An arginine on a helix of the target, a KTSC domain-containing protein from Hyphomicrobiales, lay within reach of both chains of the starting antibody Fv.

Target sequence: MLLLMEVIEHSFGSEALERALYVPARCLLFIAFRSGRIYRYEGVSEATFRDLLAAPSAGAFFNETLRHYPYSEVRDLSQAY

Starting design: VH: QVQLQESGPGLVKPSETLSLTCTVSGGSLSGRPLSWVRQPPGKGLEWIGYIFHNDNTAYNPSLKSRLTISVDMSKSQFSLTLSSATAADTAVYYCARKYSVSPNDQSDYWGQGTLVTVSS VL: DIVMTQSPLSLPVTPGEPASISCRSSQSLLHADGNTYLAWYLQKPGQSPQLLIYLASNRLSGVPDRFSGSGSGTDFTLKISRVEAEDVGVYYCMQDLQTPYTFGQGTRLEIK

The predicted pose of the binder on its target:
């Protein structure tokens, strides 16, 4: 049986963050930065992801909260799928 | 107003465990890294580690094998244990909540510091 | 580990004159988010450290405008345009780009 994971995609208007992919089943959040670099964040709850989307400044939310999550740099967004 | 207060024994014997607790009042424990920093007398600052969201810890590699940082949400406290203490662990220990740069809350919170001496 | 190196380690100044403290990191403090994760702290005699400057150049709310931070990449400077008696203490640069977070050795600012 092929397992299909839900992936929620969001594009930012932020100067720092370009795009996010969130995988609820794995609690994984991928952030593509406008610099072209991509980080995968682990242990991110869906509530935290929704807080990011609702934040007045996504860059400030990332700075204060998300960047302290366990992470690794990835080459591209293929791991989200 | 957020306040942090260190507590614990000021004197620890060599080979025993150094244990400290930081009590946080006037604010939440969650949402920011809760850190320990130490300063040997007359020397510079050394970051020990932090805990974030109860189970996300980061430790200074120089201390990692002896170090545990934990949090008790019901008591609004987070704690430091450092096993197998030696004289090199003599320092003023600070707890801190990582600073915020939010436009509505630009804040930096540190405890007053507590001296722990490791001696016979 | 990112090594932070400060100079000078001792800085005697005359009140009213400028002061400048240098900090160098062993690797770039520029994050993918475009921020440079360099902070400046002041520890006044007998007190806990207090944050002055975050993200290389931003003053924390309540910090006097005579303090300014500058620099990028690996080279950073804290300037005090006119030193006052209350500015005495030890200044630390610190990187919070990646763990372990690391401090410089400190610069002791004293009134001549």
């Amino acid at each position: 049986m092929l397992l299909l994971m839900e992936v929620i995609e969001h594009s930012f208007g932020s100067e720092a963050l370009e795009r996010a992919l969130y995988v609820p089943a794995r609690c994984l959040l991928f952030i593509a930065f406008r610099s072209g670099r991509i980080y995968r964040y682990e242990g991110v709850s869906e509530a935290t992801f929704r807080d990011l989307l609702a934040a007045p400044s996504a860059g400030a939310f990332f700075n204060e909260t998300l960047r302290h999550y366990p992470y690794s740099e990835v080459r591209d967004l293929s791991q989200a799928y | 107003q957020v306040q942090l207060q260190e507590s614990g024994p000021g004197l620890v014997k060599p080979s025993e465990t150094l244990s400290l607790t930081c009590t946080v009042s006037g604010g939440s424990l969650s949402g920011r890294p809760l850190s320990w920093v130490r300063q040997p007398p007359g020397k510079g600052l050394e970051w020990i580690g932090y805990i974030f969201h109860n189970d996300n810890t980061a430790y200074n590699p120089s201390l990692k094998s002896r170090l545990t940082i934990s949090v008790d949400m019901s008591k609004s406290q987070f704690s430091l244990t450092l096993s197998s203490a030696t004289a090199a662990d003599t320092a003023v220990y600070y707890c801190a909540r990582k600073y915020s740069v939010s436009p509505n809350d630009q804040s930096d919170y540190w405890g007053q510091g507590t001296l722990v001496t490791v001696s016979s | 580990d990112i090594v932070m190196t400060q100079s000078p380690l001792s800085l005697p100044v005359t009140p009213g004159e400028p002061a400048s403290i240098s900090c160098r990191s062993s690797q770039s403090l520029l994050h993918a988010d475009g921020n440079t994760y360099l902070a400046w702290y002041l520890q006044k005699p007998g007190q806990s450290p207090q944050l002055l400057i975050y993200l290389a150049s931003n003053r924390l709310s309540g910090v006097p405008d005579r303090f300014s931070g500058s620099g990028s990449g690996t080279d950073f400077t804290l300037k005090i345009s006119r030193v006052e008696a209350e500015d005495v203490g030890v200044y630390y640069c610190m990187q919070d780009l990646q763990t372990p977070y690391t401090f410089g050795q400190g610069t002791r600012l004293e009134i001549k």

Every structure and outcome here was predicted by a model, and none came from experiment. Numbering is sequential along each chain, without an antibody scheme.

That arginine, target Arg67, formed a salt bridge with light-chain Asp96 and sat near the like charge of heavy-chain Lys98. The heavy-chain loops covered much of the target stretch from Asn63 to Pro70, while light-chain CDR-L1 rested on an aromatic patch formed by target Phe33, Tyr39 and Phe62. Each variant was built on the best design so far and compared with it.

Variant 1 carried light-chain Leu55→Trp in CDR-L2, where the leucine had grazed target Asn63. Leu55→Trp on the target: a probable wash, by prediction. The indole lay against Asn63, but covering more of this small polar residue apparently added little, and the mutation was not kept.

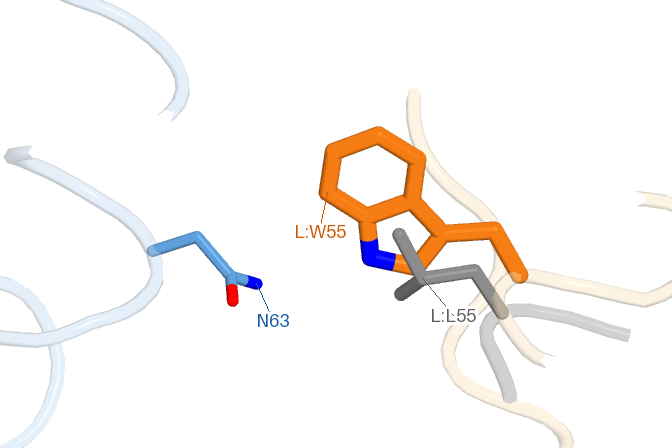
Light-chain Leu55→Trp beside target Asn63, with the old side chain gray, the new one orange and the target blue. The close-ups each come from a single predicted structure, whose polar contacts are dashed; the text counts only contacts that most of the models share.

Variant 2 carried heavy-chain Asn56→Val in CDR-H2, where the asparagine had leaned on target Pro70. The computed binding call was no change. Valine met target Tyr69 instead, and heavy-chain Tyr50 reached target His68, seemingly an even trade. The starting design stayed.

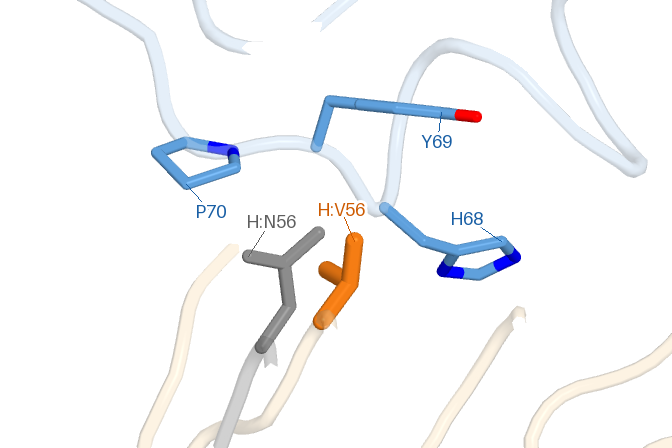
Heavy-chain Asn56→Val with target His68, Tyr69 and Pro70.

Variant 3 carried light-chain His31→Asp in CDR-L1, replacing a ring nestled against target Phe33, Tyr39 and Phe62. Predicted effect on affinity: severely detrimental. The complex could not be modelled reliably. A carboxylate, costly to strip of water, was probably a poor substitute for a flat ring among aromatics.

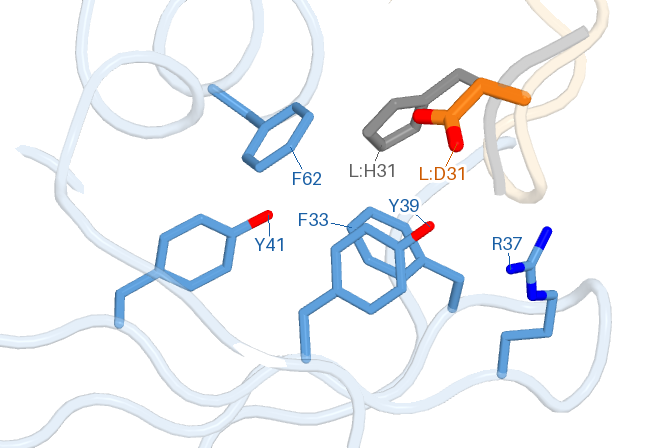
Light-chain His31→Asp laid onto the earlier pose, with target Phe33, Tyr39 and Phe62.

Variant 4 combined heavy-chain His53→Leu/Ser102→Arg with light-chain Ala32→Val. His53 had hydrogen-bonded to target Tyr69, and Ser102 had a backbone hydrogen bond with target Glu64. Ala32 had fitted against target Phe33, Arg37 and Tyr39, with a backbone hydrogen bond to Ser35. Against the best design so far, the variant lost heavily on predicted affinity. No dependable pose emerged, and the cause could not be assigned to one mutation.

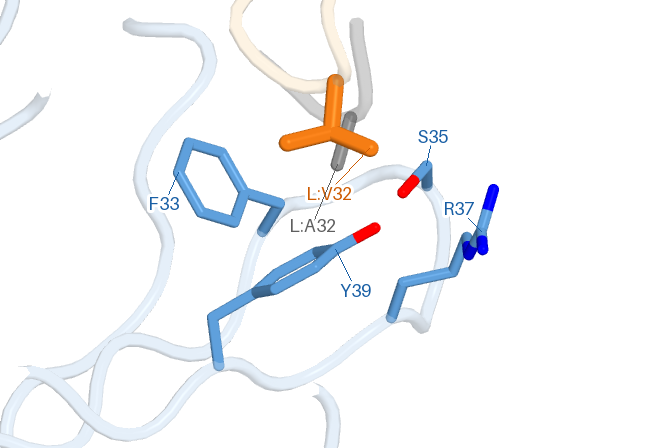
Light-chain Ala32→Val with target Phe33, Ser35, Arg37 and Tyr39.

Variant 5 changed only that alanine beside the aromatic patch, as light-chain Ala32→Gln. On the target, the prediction was a probable impairment, and a large one. The binder's placement became uncertain, suggesting that a longer side chain had no room where the loop approached target Ser35.

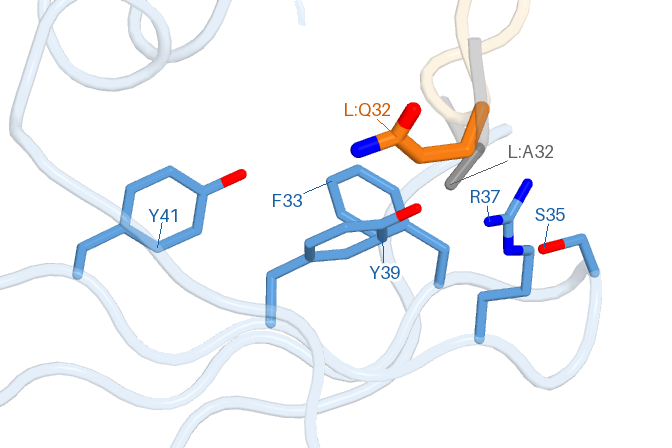
Light-chain Ala32→Gln with target Phe33, Ser35, Arg37 and Tyr39.

Variant 6 carried heavy-chain Leu34→Trp/Asn56→Val/Val101→Thr/Asn104→Asp. Val101, in CDR-H3, had touched target Asn63 and Glu64, with a backbone hydrogen bond to the latter. Asn56 had touched target Pro70, while Leu34 and Asn104 had no lasting contact. The computed binding call was a gain, and all four mutations were carried forward.

Heavy-chain Thr101 hydrogen-bonded to target Asn63 through both backbone and side chain. Heavy-chain Val56 and Tyr50 met target Tyr69 and His68, respectively, and heavy-chain Gly31 gained a backbone hydrogen bond to target Thr65. Heavy-chain His53 left target Tyr69, Lys98 drew away from target Arg67, and Trp34 and Asp104 made no steady contact. Threonine plausibly helped by adding a hydroxyl to valine's shape, although its share was not isolated.

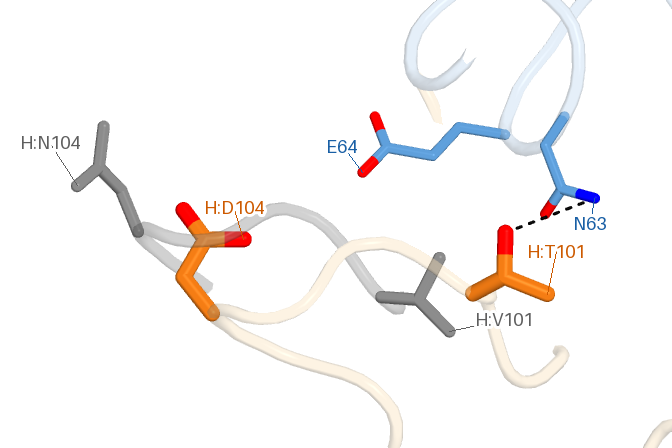
Heavy-chain Val101→Thr/Asn104→Asp with target Asn63 and Glu64.

Variant 7 carried heavy-chain Asn54→Leu in CDR-H2, where the asparagine had only brushed target Thr48 and Tyr69. Expected effect on affinity: strongly detrimental. No reliable complex was obtained. Such faint contacts did not explain the drop; the asparagine may have supported the loop's shape.

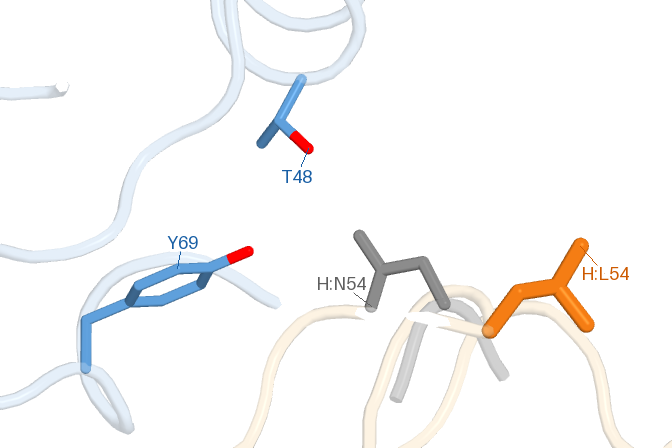
Heavy-chain Asn54→Leu with target Thr48 and Tyr69.

Variant 8 carried heavy-chain Thr101→Tyr, at the residue hydrogen-bonded to target Asn63. Against the best design so far, it lost by a wide margin on modelled affinity. Tyrosine still touched Asn63 but without the hydrogen bonds, and heavy-chain Lys98 returned toward target Arg67. The ring probably held its hydroxyl too far out to replace threonine's.

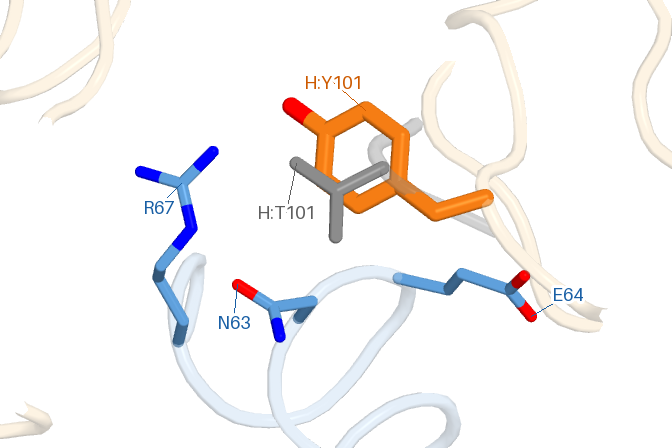
Heavy-chain Thr101→Tyr with target Asn63, Glu64 and Arg67.

Variant 9 carried heavy-chain Gly31→Ser/Arg32→Gly/Tyr50→Thr/Ser100→Thr. Gly31 had bonded to target Thr65 and Tyr50 to the backbone of target His68, while Arg32 and Ser100 had held target Glu64 by a salt bridge and a hydrogen bond. These mutations on the target: a probable wash in the model. Those bonds disappeared, though Thr100 still touched Glu64. Heavy-chain His53 found a hydrogen bond to target Asp51 and contact with Thr65, which may have compensated. Nothing was kept.

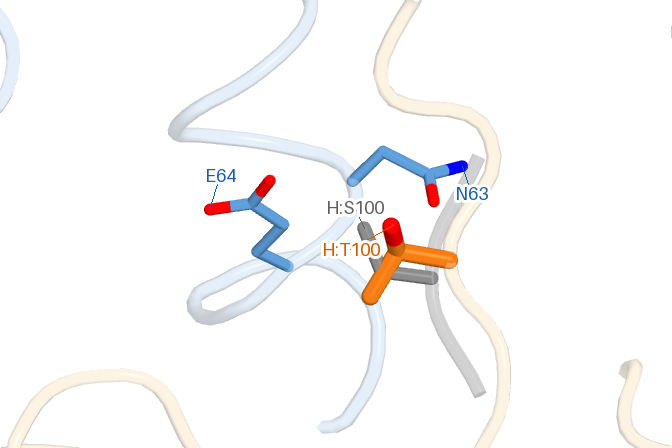
Heavy-chain Ser100→Thr with target Asn63 and Glu64.

Variant 10 carried light-chain Ala32→Ile. The alanine had sat against target Phe33, Arg37 and Tyr39, with backbone hydrogen bonds to Ser35 and Tyr39. The predicted binding call was a large loss. The pose was unresolved, as with valine and glutamine here, pointing to size more than polarity as the likely problem.

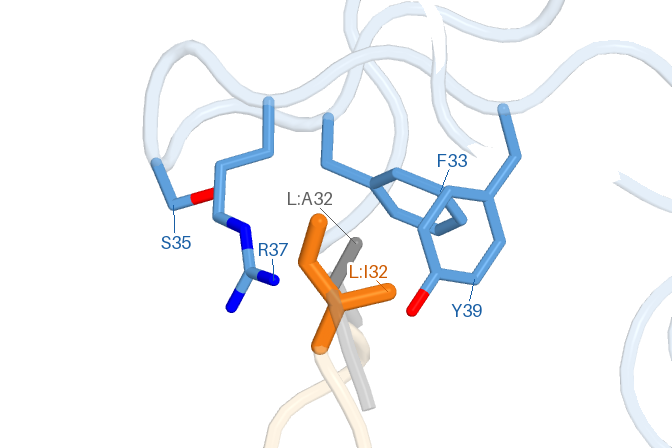
Light-chain Ala32→Ile with target Phe33, Ser35, Arg37 and Tyr39.

Variant 11 joined heavy-chain Val56→Ala/Thr101→Asn to light-chain Asn35→Trp/Tyr37→Phe. Val56 had rested on target Tyr69. Thr101 and Tyr37 had hydrogen-bonded to target Asn63, which Asn35 skimmed, and Tyr37 had also lain against target Arg67. Computed effect on affinity: severely detrimental. The model gave no trustworthy arrangement. Disturbing Asn63's partners on both chains was a plausible but unisolated cause.

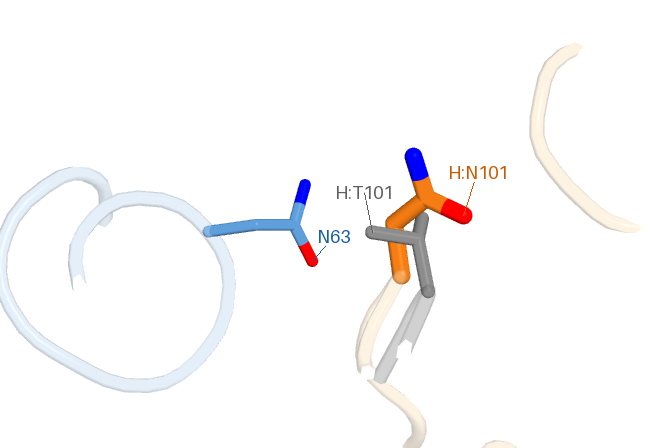
Heavy-chain Thr101→Asn laid onto the earlier pose, with target Asn63.

Variant 12 joined heavy-chain Arg32→Ser/Tyr99→Asn/Ser102→Arg to light-chain Tyr37→Arg. Arg32 and Ser102 had engaged target Glu64, Tyr99 had grazed target Arg67, and Tyr37 had spanned target Asn63 and Arg67. Against the best design so far, the variant lost on predicted affinity. The binder shifted, bringing heavy-chain Tyr50 and Phe52 onto target Pro70. The new light-chain arginine sat near target Arg67, and both that repulsion and the lost bonds to Glu64 may have contributed.

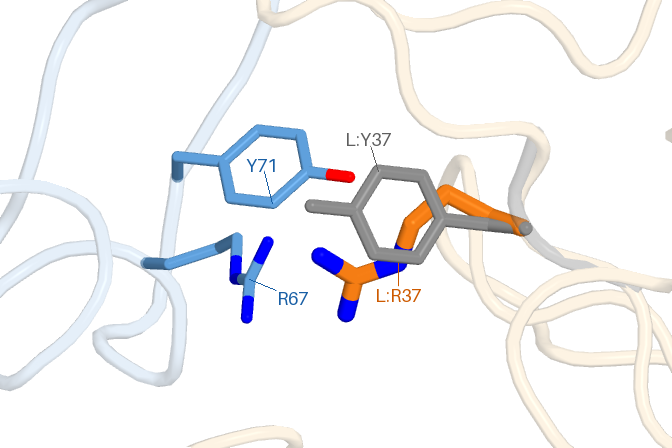
Light-chain Tyr37→Arg with target Arg67 and Tyr71, the old binder laid onto the new pose.

Variant 13 carried light-chain Leu97→Thr in CDR-L3, where the leucine had scarcely reached target Tyr71. Leu97→Thr on the target: a probable improvement, by prediction, and it was carried forward. Thr97 made a backbone hydrogen bond to Tyr71, while heavy-chain Ser100 lost its packing against target Glu64. A shorter, β-branched side chain may have let the loop settle better.

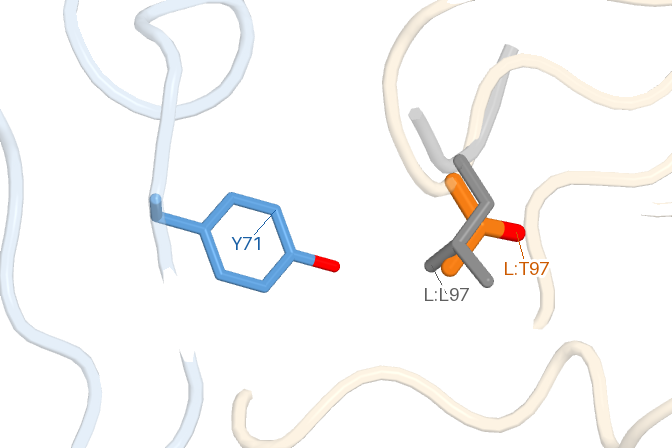
Light-chain Leu97→Thr with target Tyr71.

Variant 14 carried light-chain Tyr101→Val in CDR-L3, where the tyrosine had hydrogen-bonded to target His68. The modelled binding call was a loss. Valine made no lasting contact, and light-chain Gln98 came off target Tyr71. Reaching the histidine probably required tyrosine's length and hydroxyl.

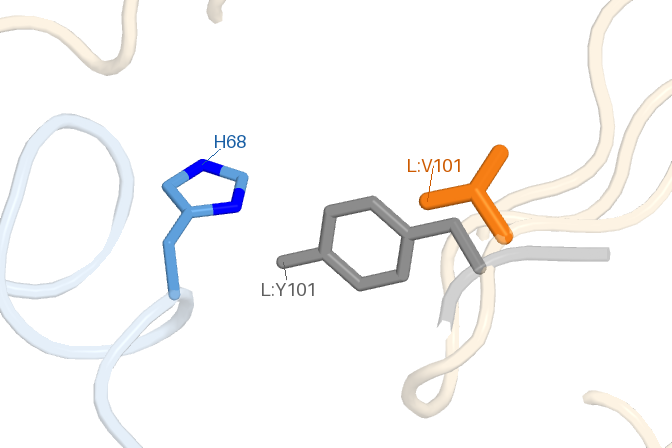
Light-chain Tyr101→Val with target His68.

Variant 15 combined heavy-chain Tyr50→Ser/Thr101→Gly with light-chain His31→Pro. The old residues had engaged target His68, Asn63 and the aromatic patch, respectively. Predicted effect on affinity: strongly detrimental. Ser50 lost steady contact, Gly101 only skimmed target Asn63 and Arg67, and Pro31 merely brushed target Arg37 and Tyr39. Since variant 9 had tolerated losing Tyr50, the other two mutations were likelier causes.

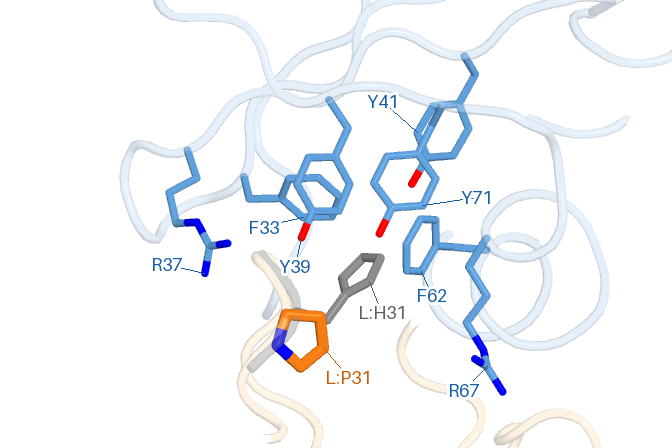
Light-chain His31→Pro with target Phe33, Arg37, Tyr39 and Phe62.

Variant 16 carried heavy-chain Phe52→Leu in CDR-H2, where the ring had covered target Thr65, His68 and Tyr69. Against the best design so far, it tied on computed affinity and was not kept. Leucine retained only Tyr69, while target Glu64 traded hydrogen bonds from heavy-chain Ser100 and Ser102 for a salt bridge with heavy-chain Arg32. A smaller hydrophobic group apparently sufficed.

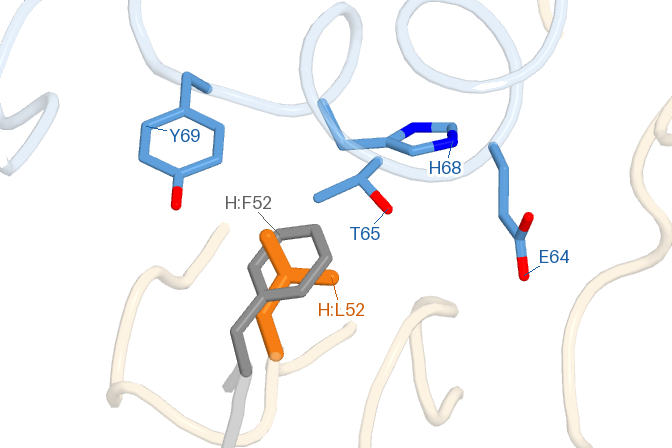
Heavy-chain Phe52→Leu with target Glu64, Thr65, His68 and Tyr69.

Variant 17 combined heavy-chain Thr101→Leu with light-chain Asp33→Thr/Thr97→Leu. Thr101 had bonded to target Asn63, Asp33 had lain against target Phe33 and Phe62, and Thr97 had bonded to target Tyr71. These mutations on the target: a probable major impairment in the model. No pose could be trusted. Losing the hydroxyl beside Asn63 and undoing variant 13 may both have hurt, leaving the role of Asp33 unresolved.

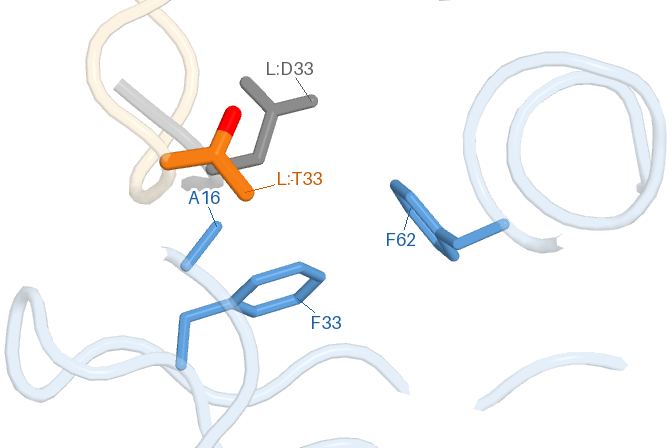
Light-chain Asp33→Thr laid onto the earlier pose, with target Ala16, Phe33 and Phe62.

Variant 18 combined heavy-chain Phe52→Leu/Asp55→Gly with light-chain Thr97→Val. Phe52 had covered target Thr65, His68 and Tyr69, Asp55 had no regular partner, and Thr97 had bonded to target Tyr71. The predicted binding call was a gain, and all three mutations were kept.

Heavy-chain Leu52 touched target His68 and Tyr69, and heavy-chain Arg32 formed its salt bridge with target Glu64, although heavy-chain Lys98 again approached target Arg67. Light-chain Val97 lost the Tyr71 bond and only grazed Arg67. These contacts did not readily explain the gain. Heavy-chain Gly55, which made no steady contact, may have relaxed the CDR-H2 turn, but it was never tried alone.

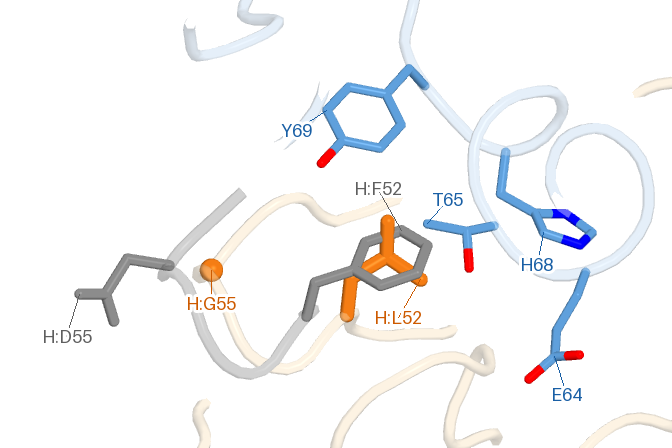
Heavy-chain Phe52→Leu/Asp55→Gly with target Glu64, Thr65, His68 and Tyr69.

Variant 18 was the best design overall, with a confidently modelled interface and far better predicted binding than the start. It carried heavy-chain Leu34→Trp/Phe52→Leu/Asp55→Gly/Asn56→Val/Val101→Thr/Asn104→Asp and light-chain Leu97→Val.

Final design: VH: QVQLQESGPGLVKPSETLSLTCTVSGGSLSGRPWSWVRQPPGKGLEWIGYILHNGVTAYNPSLKSRLTISVDMSKSQFSLTLSSATAADTAVYYCARKYSTSPDDQSDYWGQGTLVTVSS VL: DIVMTQSPLSLPVTPGEPASISCRSSQSLLHADGNTYLAWYLQKPGQSPQLLIYLASNRLSGVPDRFSGSGSGTDFTLKISRVEAEDVGVYYCMQDVQTPYTFGQGTRLEIK

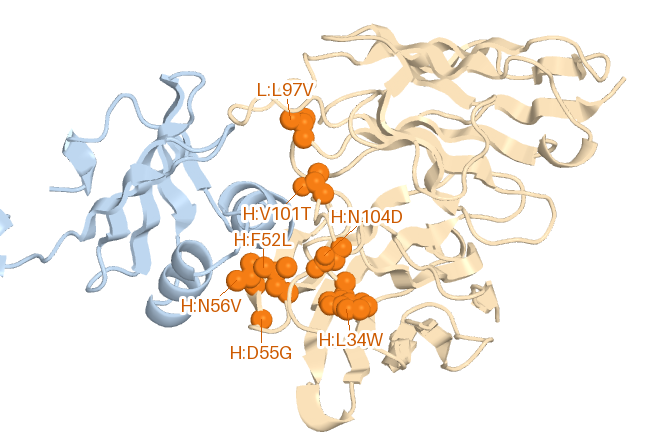
The whole final complex, with the target pale blue, the binder pale orange and side chains that differ from the start as orange spheres.

On the target's aromatic patch, the predictions favored a close-fitting CDR-L1, with histidine's ring at light-chain position 31 and a side chain as small as alanine at 32. At target Asn63 they favored hydroxyl partners, a compact threonine at heavy-chain 101 and tyrosine at light-chain 37. Target Arg67 was paired with acidic light-chain Asp96, which was never varied, and target His68 was better served by tyrosine than valine at light-chain 101.

Around target Tyr69, modest hydrophobic residues sufficed at heavy-chain 52 and 56, alongside Asn54, which hydrogen-bonded to that tyrosine in the final model. Light-chain 97 appeared to prefer a small β-branched residue, with or without a bond to target Tyr71. Single mutations argued against bulk at light-chain 32 or heavy-chain 101, a carboxylate at light-chain 31, and leucine at heavy-chain 54. More tentatively, the predictions also disfavored a positive charge at light-chain 37, beside target Arg67.